Tuning a two-helix minibinder against a cyclic nucleotide-binding domain protein

The target is a cyclic nucleotide-binding domain-containing protein from a Betaproteobacteria bacterium, shown here as what may be a single domain: MDPRLKELVGKSVLAKELSAGDIDVVAGLVRLHRLEDGQVITPEGEPDSHMHVIVNGALAVSRPGPEGQWENLHVMTAGDLVGELSFLDGTPRYAALRAVGQTEIFSLDRADLEGLVDKHPWIAYRLMRAIVRFTHGLQRRMSMQSAELMHYLYKNQAKY

The starting binder has 63 residues: MTRLQRKLKEPFNKQKQLAKVVSAWQKKLKGKSPAAAKEMAKLIKENNKIMKDIQRLMKKAAQ

Predicted structure:
């Protein structure tokens, strides 16, 4: 067991719902990636069935622009989960995923989540609980921001 | 306005997709640990509450 992976999983948002024993099991399933600025972890067009957890740095969902430069569609930073919803639903992602700055992540394959259901159903449940509750936090913040924008625009519509 | 309405519905649509996913995993867990699946049912209820909260928020914001 890589002691670095145990430490990283233990510091992650996933650990909020995991026991020390759970962390040991999850650390045995994840892959650590240390990335240089601009390094592509998931090339455009290749299926990605992993969930990534950003420990340090940032990841961008990117596509090539008209002049060959990378265009960042969405940037995620330390503490974020990446691809968590498609990871849970089993639909692979195909967008390019690249590091912005020096970046450290760990990744969990969907197949290993399926294996956890068979061997450690309680750990699978607690891991999913961590992912879902992280997603709840994001959705609450996004919906509050959307409601504030709608209210602002509605109030200003009379200026036509 | 249609484009704006789509962006404003995005949190609700993602929450609805999450509810579907959580239900599918609950069924998988039930085959391996009915006790863990029972706890997963609580998470389904938690997710449904957030979806209702988003619906309520969007309805109020349209006033």
């Amino acid at each position: 067991m890589d002691p670095r992976l145990k430490e990283l999983v233990g510091k992650s948002v996933l650990a909020k719902e995991l026991s020390a024993g759970d962390i040991d099991v999850v650390a045995g399933l994840v892959r650590l990636h240390r990335l240089e600025d601009g390094q592509v972890i998931t090339p455009e067009g290749e299926p990605d069935s992993h969930m990534h957890v950003i420990v340090n740095g940032a990841l961008a969902v990117s596509r090539p622009g008209p002049e060959g430069q990378w265009e960042n569609l969405h940037v995620m930073t330390a503490g974020d989960l990446v691809g968590e919803l498609s990871f849970l639903d089993g639909t692979p992602r195909y967008a390019a995923l690249r590091a912005v700055g020096q970046t450290e992540i760990f990744s969990l394959d969907r197949a290993d989540l399926e294996g956890l259901v068979d061997k450690h159903p309680w750990i699978a449940y607690r891991l999913m609980r961590a992912i879902v509750r992280f997603t709840h936090g994001l959705q609450r913040r996004m919906s509050m921001q959307s409601a504030e924008l709608m209210h602002y625009l509605y109030k200003n519509q009379a200026k036509y | 306005m249609t484009r704006l309405q789509r962006k404003l519905k995005e949190p609700f649509n993602k929450q609805k997709q999450l509810a579907k996913v959580v239900s599918a995993w609950q069924k998988k867990l039930k085959g391996k640990s009915p006790a863990a699946a029972k706890e997963m049912a609580k998470l389904i209820k938690e997710n449904n509450k957030i979806m209702k909260d988003i619906q309520r928020l969007m309805k109020k914001a349209a006033q």

The site is mostly helical. It runs from the target's L85, L88 and D89, across a largely nonpolar patch around V117, P121, W122 and Y125, and along a helical stretch from M128 to L153. Every target residue named here is numbered 85 or higher, and lower numbers belong to the binder.

All structures and binding effects here are computed predictions, not measurements. Each trial mutates the parent sequence, meaning the best design so far, and is compared with it.

Trial 1. Problem: On the first helix, P11 rests against M142 and S143, while Q15 grazes H136 and Q139. On the second, M40 lies against Y125 and M128. Does P11S+Q15R+M40L weaken or strengthen binding? Solution: Neither; predicted binding is steady, and the parent stays. R15 hydrogen-bonds to H136 and L40 keeps methionine's partners, but S11 only brushes M142, and L4 and L8 lose contacts. Gains and losses may cancel.

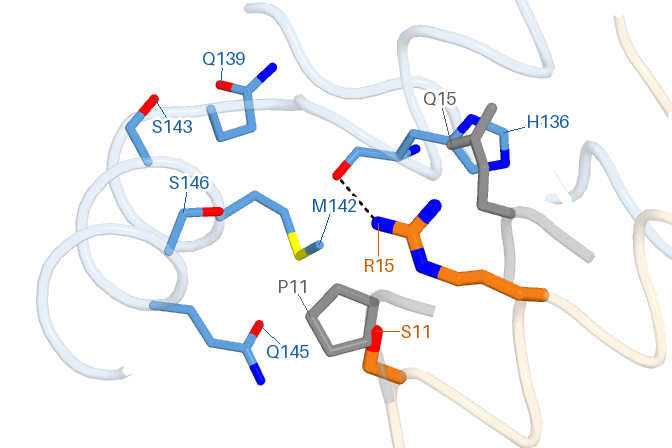
Q15R and P11S near the target's H136, Q139, M142 and S143, with old side chains gray, new ones orange and target residues blue. These views use one predicted model apiece and draw its polar contacts as dashes; the text follows the consensus of the predictions, so the two can differ.

Trial 2. Problem: E10 skims M142, Q17 touches L85 and hydrogen-bonds to D89, and L29, late in the first helix, nestles against V117, P121 and Y125. Could E10D+Q17H+L29Y weaken the interaction? Solution: Yes, the prediction is far weaker. D10 makes no lasting contact, and H17 keeps glutamine's partners. Y29 hydrogen-bonds to the backbone of P121 and Y125 but leaves V117. Tyrosine may fit leucine's space poorly, though no mutation is isolated here.

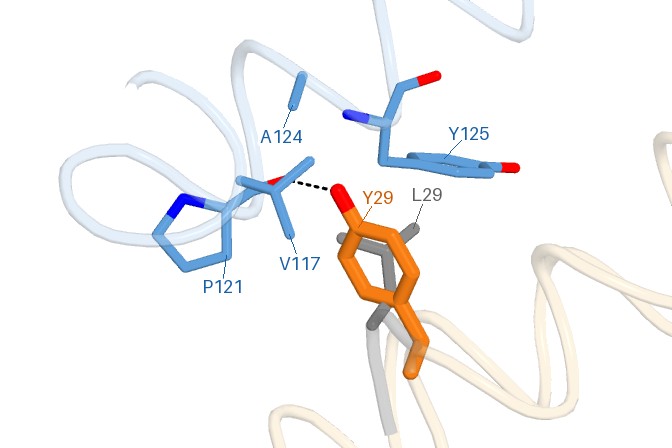
L29Y with the target's V117, P121, A124 and Y125.

Trial 3. Problem: E10 has only its glancing contact with M142. Would E10L be a stronger or a weaker candidate? Solution: Neither; it is predicted to be equivalent, so it is not kept. L10 finds no consistent partner, suggesting that this position is too peripheral for a nonpolar side chain to help.

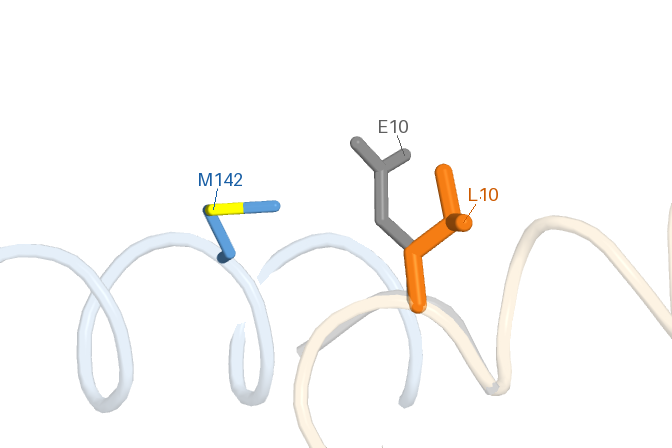
E10L near the target's M142.

Trial 4. Problem: Q17 sits against L85 and hydrogen-bonds to the acidic D89. Could Q17R cost the binder some of its grip? Solution: No, the modelled grip stays as before, and so does the parent. R17 keeps L85, forms a salt bridge with D89 and hydrogen-bonds to S86 and T91. Exposed polar bonds compete with water, which may explain why they bring no clear gain.

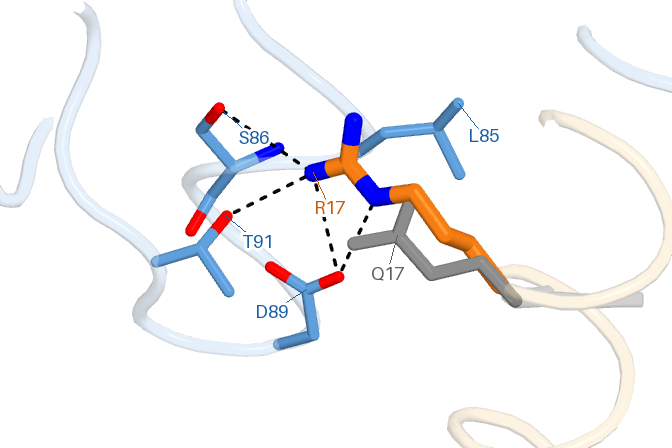
Q17R with the target's L85, S86, D89 and T91.

Trial 5. Problem: Q17 meets L85 and D89, S23 has no regular partner, and L43 on the second helix leans on R129 and V132. Would swapping the parent for Q17L+S23K+L43A improve our hit? Solution: No, it is a predicted setback. L17 cannot hydrogen-bond to D89 and hardly reaches it, while neither K23 nor A43 engages the target. The lost polar bond, the lost leucine packing or both could be responsible.

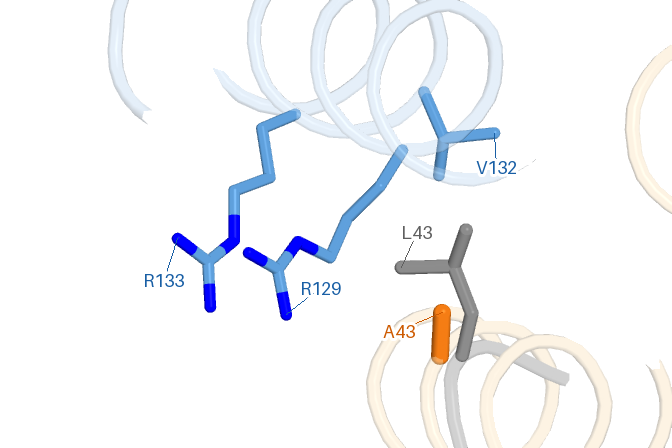
L43A with the target's R129, V132 and R133.

Trial 6. Problem: P11 contacts M142 and S143, Q17 contacts L85 and D89, and V22 only just reaches V132. Does P11S+Q17R+V22L weaken or strengthen binding? Solution: It strengthens predicted binding and becomes the parent sequence. L22 settles against V132, R17 pairs with D89 and hydrogen-bonds to S86, and S11 lightly touches Q139 and M142. Leucine's longer reach is a plausible contributor, since Q17R alone changed little, but the credit belongs to the set.

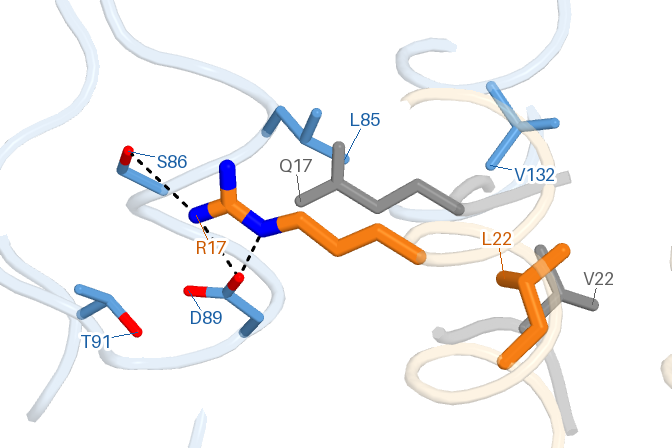
Q17R and V22L with the target's L85, S86, D89, T91 and V132.

Trial 7. Problem: In the new parent, K7 brushes M142, L8 brushes S146, and R17 contacts L85, S86 and D89. Could K7W+L8Y+R17Y weaken the interaction? Solution: Unlikely; it is expected to stay similar, and the parent stands. W7 lies against M142, Y8 grazes S143, and Y17 hydrogen-bonds to D89. A neutral hydrogen-bond donor may suffice at 17, unless the other mutations mask a loss.

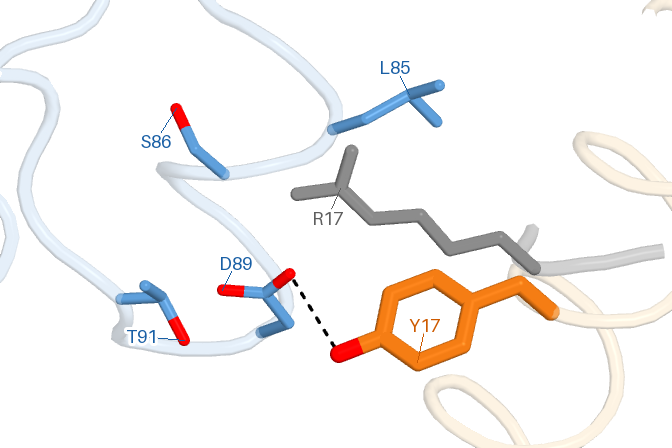
R17Y with the target's L85, S86, D89 and T91.

Trial 8. Problem: Q15 skims H136 and Q139, E39 lies along W122 and Y125, and the terminal Q63 just touches Y154. Would Q15N+E39K+Q63R be a stronger or a weaker candidate? Solution: Neither; it seems equivalent in the prediction and is set aside. N15 hydrogen-bonds to Q139, and R63 has no stable contact. K39 still meets both rings, so its carbon chain may matter more than its charge.

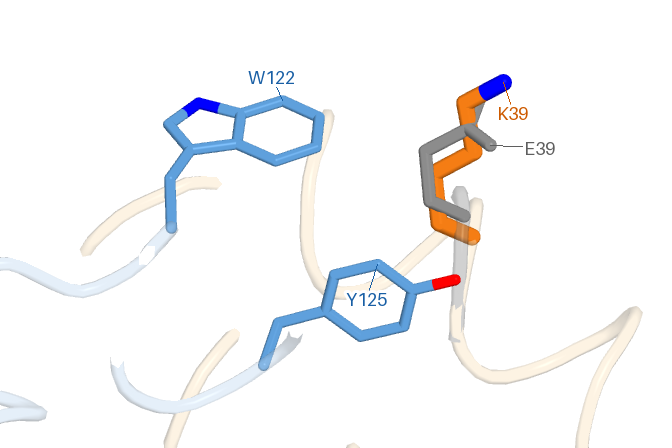
E39K with the target's W122 and Y125.

Trial 9. Problem: L29 now sits against V117, P121 and M128. Could L29P cost the binder some of its grip? Solution: Yes, the predicted grip loosens drastically, and the binder can no longer be placed reliably. Proline lacks both leucine's reach and the backbone NH used in helical hydrogen bonds, so it probably disturbs packing and helix alike.

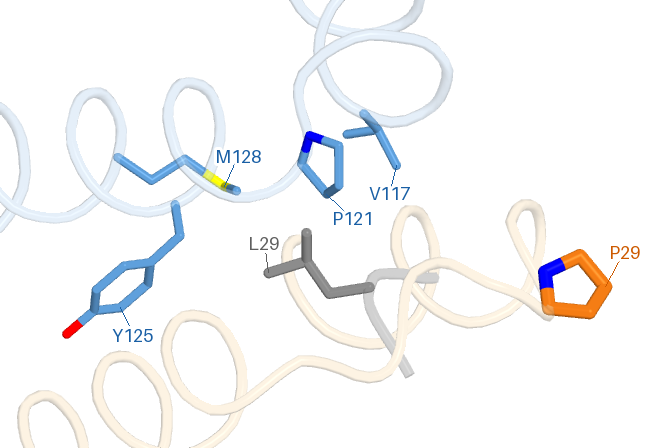
L29P laid onto the parent's pose, with the target's V117, P121, Y125 and M128.

Trial 10. Problem: M40 rests on Y125 and M128. Would swapping the parent for M40L improve our hit? Solution: No, it is predicted to be a lateral change, and M40 stays. Leucine touches the same residues, suggesting that either medium-sized nonpolar side chain serves.

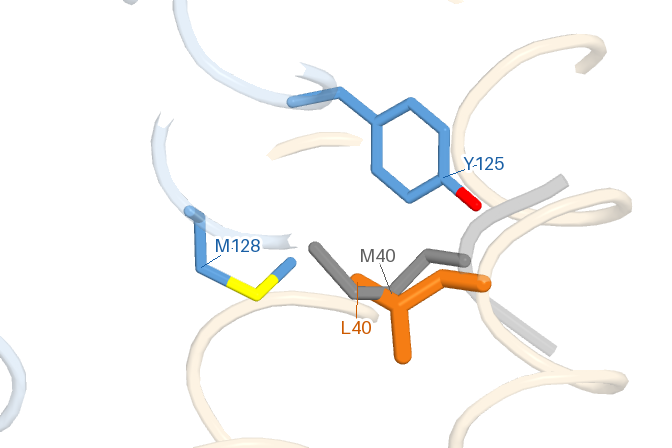
M40L with the target's Y125 and M128.

Trial 11. Problem: W25 hydrogen-bonds to the L88 backbone and lies among R110, L113, E114, V117 and M128. K32 contacts V117 and P121 and forms a salt bridge with D118, while A36 touches W122. Does W25E+K32N+A36D weaken or strengthen binding? Solution: It weakens predicted binding severely, leaving no trustworthy model of the complex. Losing the large ring and the salt bridge while placing acids against nonpolar surface is a likely cause, though the effects cannot be separated.

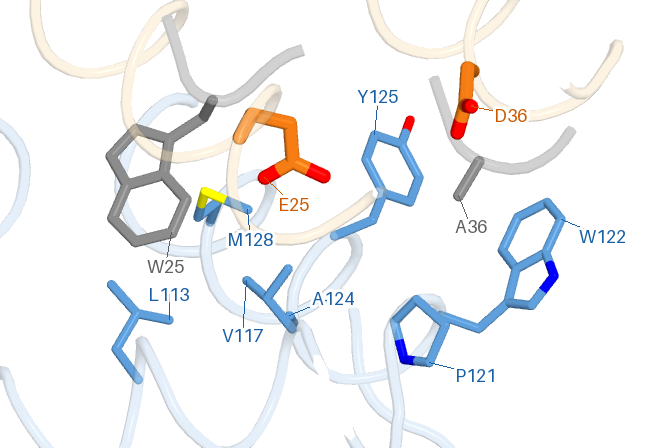
W25E and A36D laid onto the parent's pose, with the target's L113, V117, W122, Y125 and M128.

Trial 12. Problem: A36, early in the second helix, touches W122. Could A36Y weaken the interaction? Solution: Unlikely; modelled binding stays similar, and the parent is retained. Y36 contacts W122 and Y125 and hydrogen-bonds to R126, so there appears to be room for a ring. L29 loses P121 and M128, which may offset the gain.

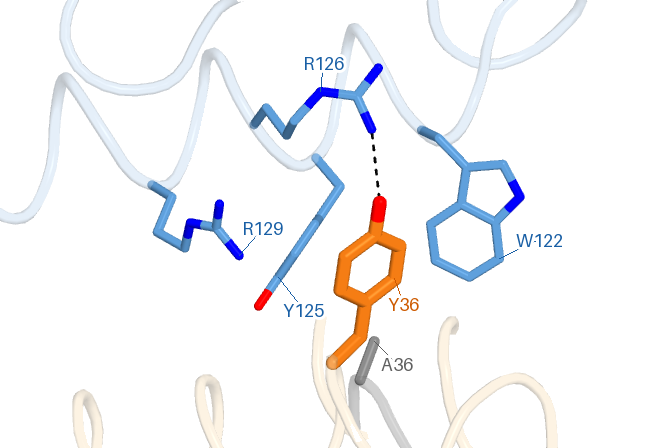
A36Y with the target's W122, Y125, R126 and R129, the old binder laid onto the new pose.

Trial 13. Problem: A62, near the binder's C-terminus, has no persistent target contact. Would A62Y be a stronger or a weaker candidate? Solution: Neither; the two are predicted to be equivalent, and A62 stays. Tyrosine finds no partner either, presumably because the position lies outside the interface.

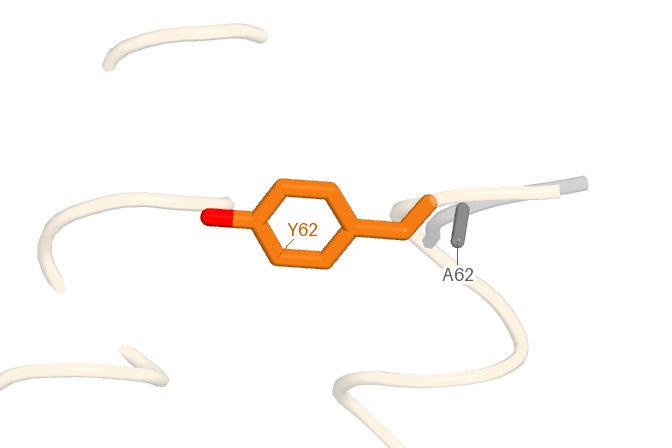
A62Y, with no target residue close enough to be drawn.

Trial 14. Problem: L22 leans against V132. Could L22F cost the binder some of its grip? Solution: Yes, the computed grip loosens. F22 still meets V132, but elsewhere E39 loses a backbone hydrogen bond to Y125 and M1 leaves Y154. The rigid ring may be too bulky and shift the binder, although the local contact does not explain the drop.

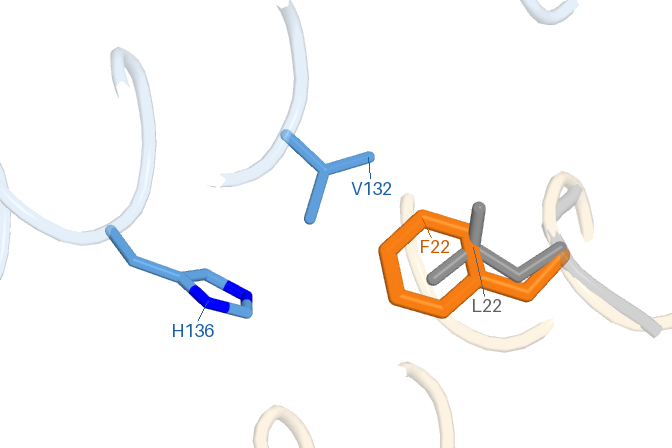
L22F with the target's V132 and H136.

Trial 15. Problem: L29 occupies the patch formed by V117, P121 and M128. Would swapping the parent for L29A improve our hit? Solution: No, it is a large predicted setback. A29 scarcely reaches V117, and W25 loses its hydrogen bond to L88. Alanine suits helices well, so the likely cause is the missing nonpolar bulk.

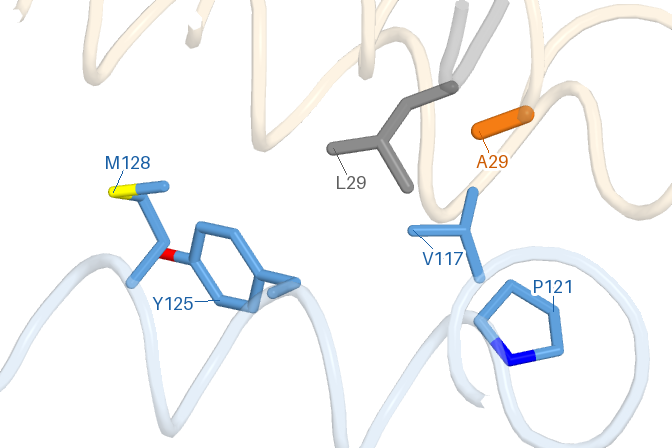
L29A with the target's V117, P121, Y125 and M128.

Trial 16. Problem: L4 contacts S146 and M150, L29 contacts V117, P121 and M128, and I54 on the second helix rests against Q139. Does L4K+L29E+I54R weaken or strengthen binding? Solution: It greatly weakens predicted binding, and no dependable pose emerges. Each mutation puts a charge where a nonpolar side chain met the target. Given the earlier results at 29, glutamate there could be enough, so the costs of K4 and R54 remain unknown.

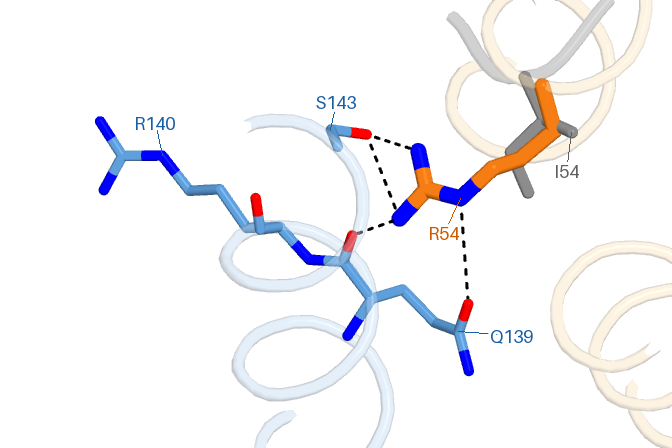
I54R with the target's Q139, R140 and S143.

Trial 17. Problem: V21, midway along the first helix, sits against L88 and D89. Could V21A weaken the interaction? Solution: Unlikely; it is predicted to strengthen it, and the variant becomes the parent sequence. A21 keeps both partners. S11 gains a hydrogen bond to Q139, but that also appears in variants that bring no improvement. The contacts offer no clear explanation; alanine may ease a tight fit or favor the helix more than branched valine does.

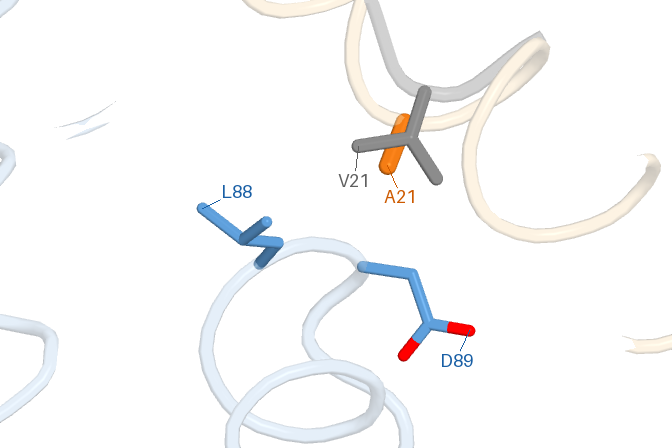
V21A with the target's L88 and D89.

Trial 18. Problem: K28 lies close to R110, another positive charge. Would K28R be a stronger or a weaker candidate? Solution: Neither; predicted binding is about equal, and K28 stays. R28 only skirts E114, V117 and D118, perhaps too loosely to benefit from the acidic groups.

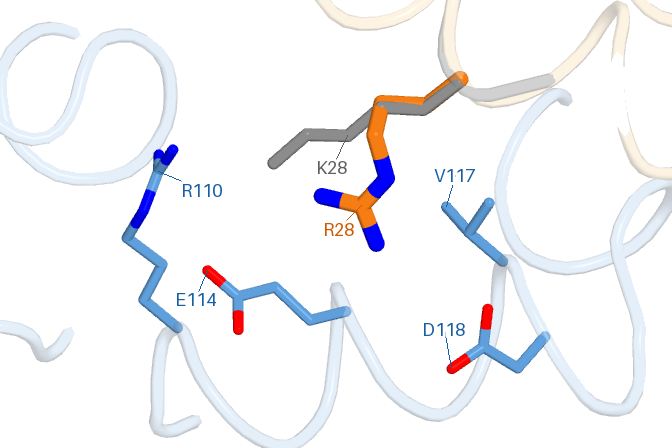
K28R with the target's R110, E114, V117 and D118.

The best design is the one from trial 17, carrying P11S+Q17R+V21A+V22L. It has a confidently modelled interface and is predicted to bind far better than the starting design: MTRLQRKLKESFNKQKRLAKALSAWQKKLKGKSPAAAKEMAKLIKENNKIMKDIQRLMKKAAQ

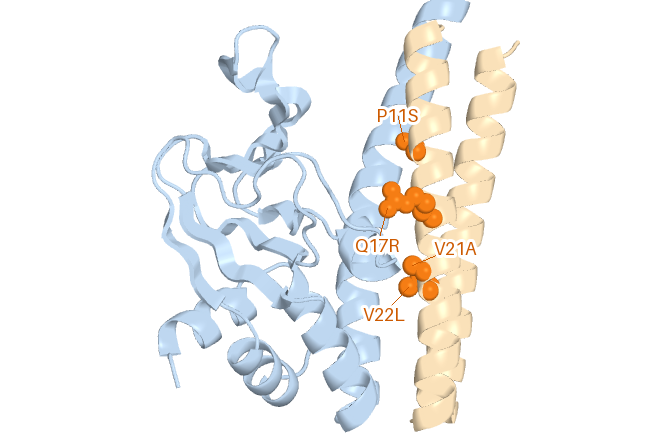
The final complex, with the target pale blue, the binder pale orange and side chains that differ from the start as orange spheres.

What does this target want from a binder? Above all, the predictions favor well-fitted nonpolar packing. The clearest case is leucine at 29 against V117 and P121, where every replacement tried, alone or in combination, is predicted to be far worse. Nearby, W25 spans the surface from L88 to M128, and K32 pairs with D118. Both look worth keeping, as does L43 against R129 and V132, though each was changed only alongside other residues.

Size matters along the first helix, where the predictions favor alanine over valine at 21, facing L88 and D89, and leucine over phenylalanine at 22, facing V132. Position 17 appears suited to a hydrogen-bond donor for D89, with arginine in the best design. On the second helix, methionine or leucine serves at 40 against Y125 and M128, and alanine or tyrosine at 36 against W122.

The predictions argue against shrinking L29, putting proline there, or bringing acidic side chains onto the nonpolar patch around V117, P121 and W122. Added hydrophobic groups at peripheral positions such as 10 and 62 bring no predicted gain, and extra polar contacts alone do not reliably bring one either.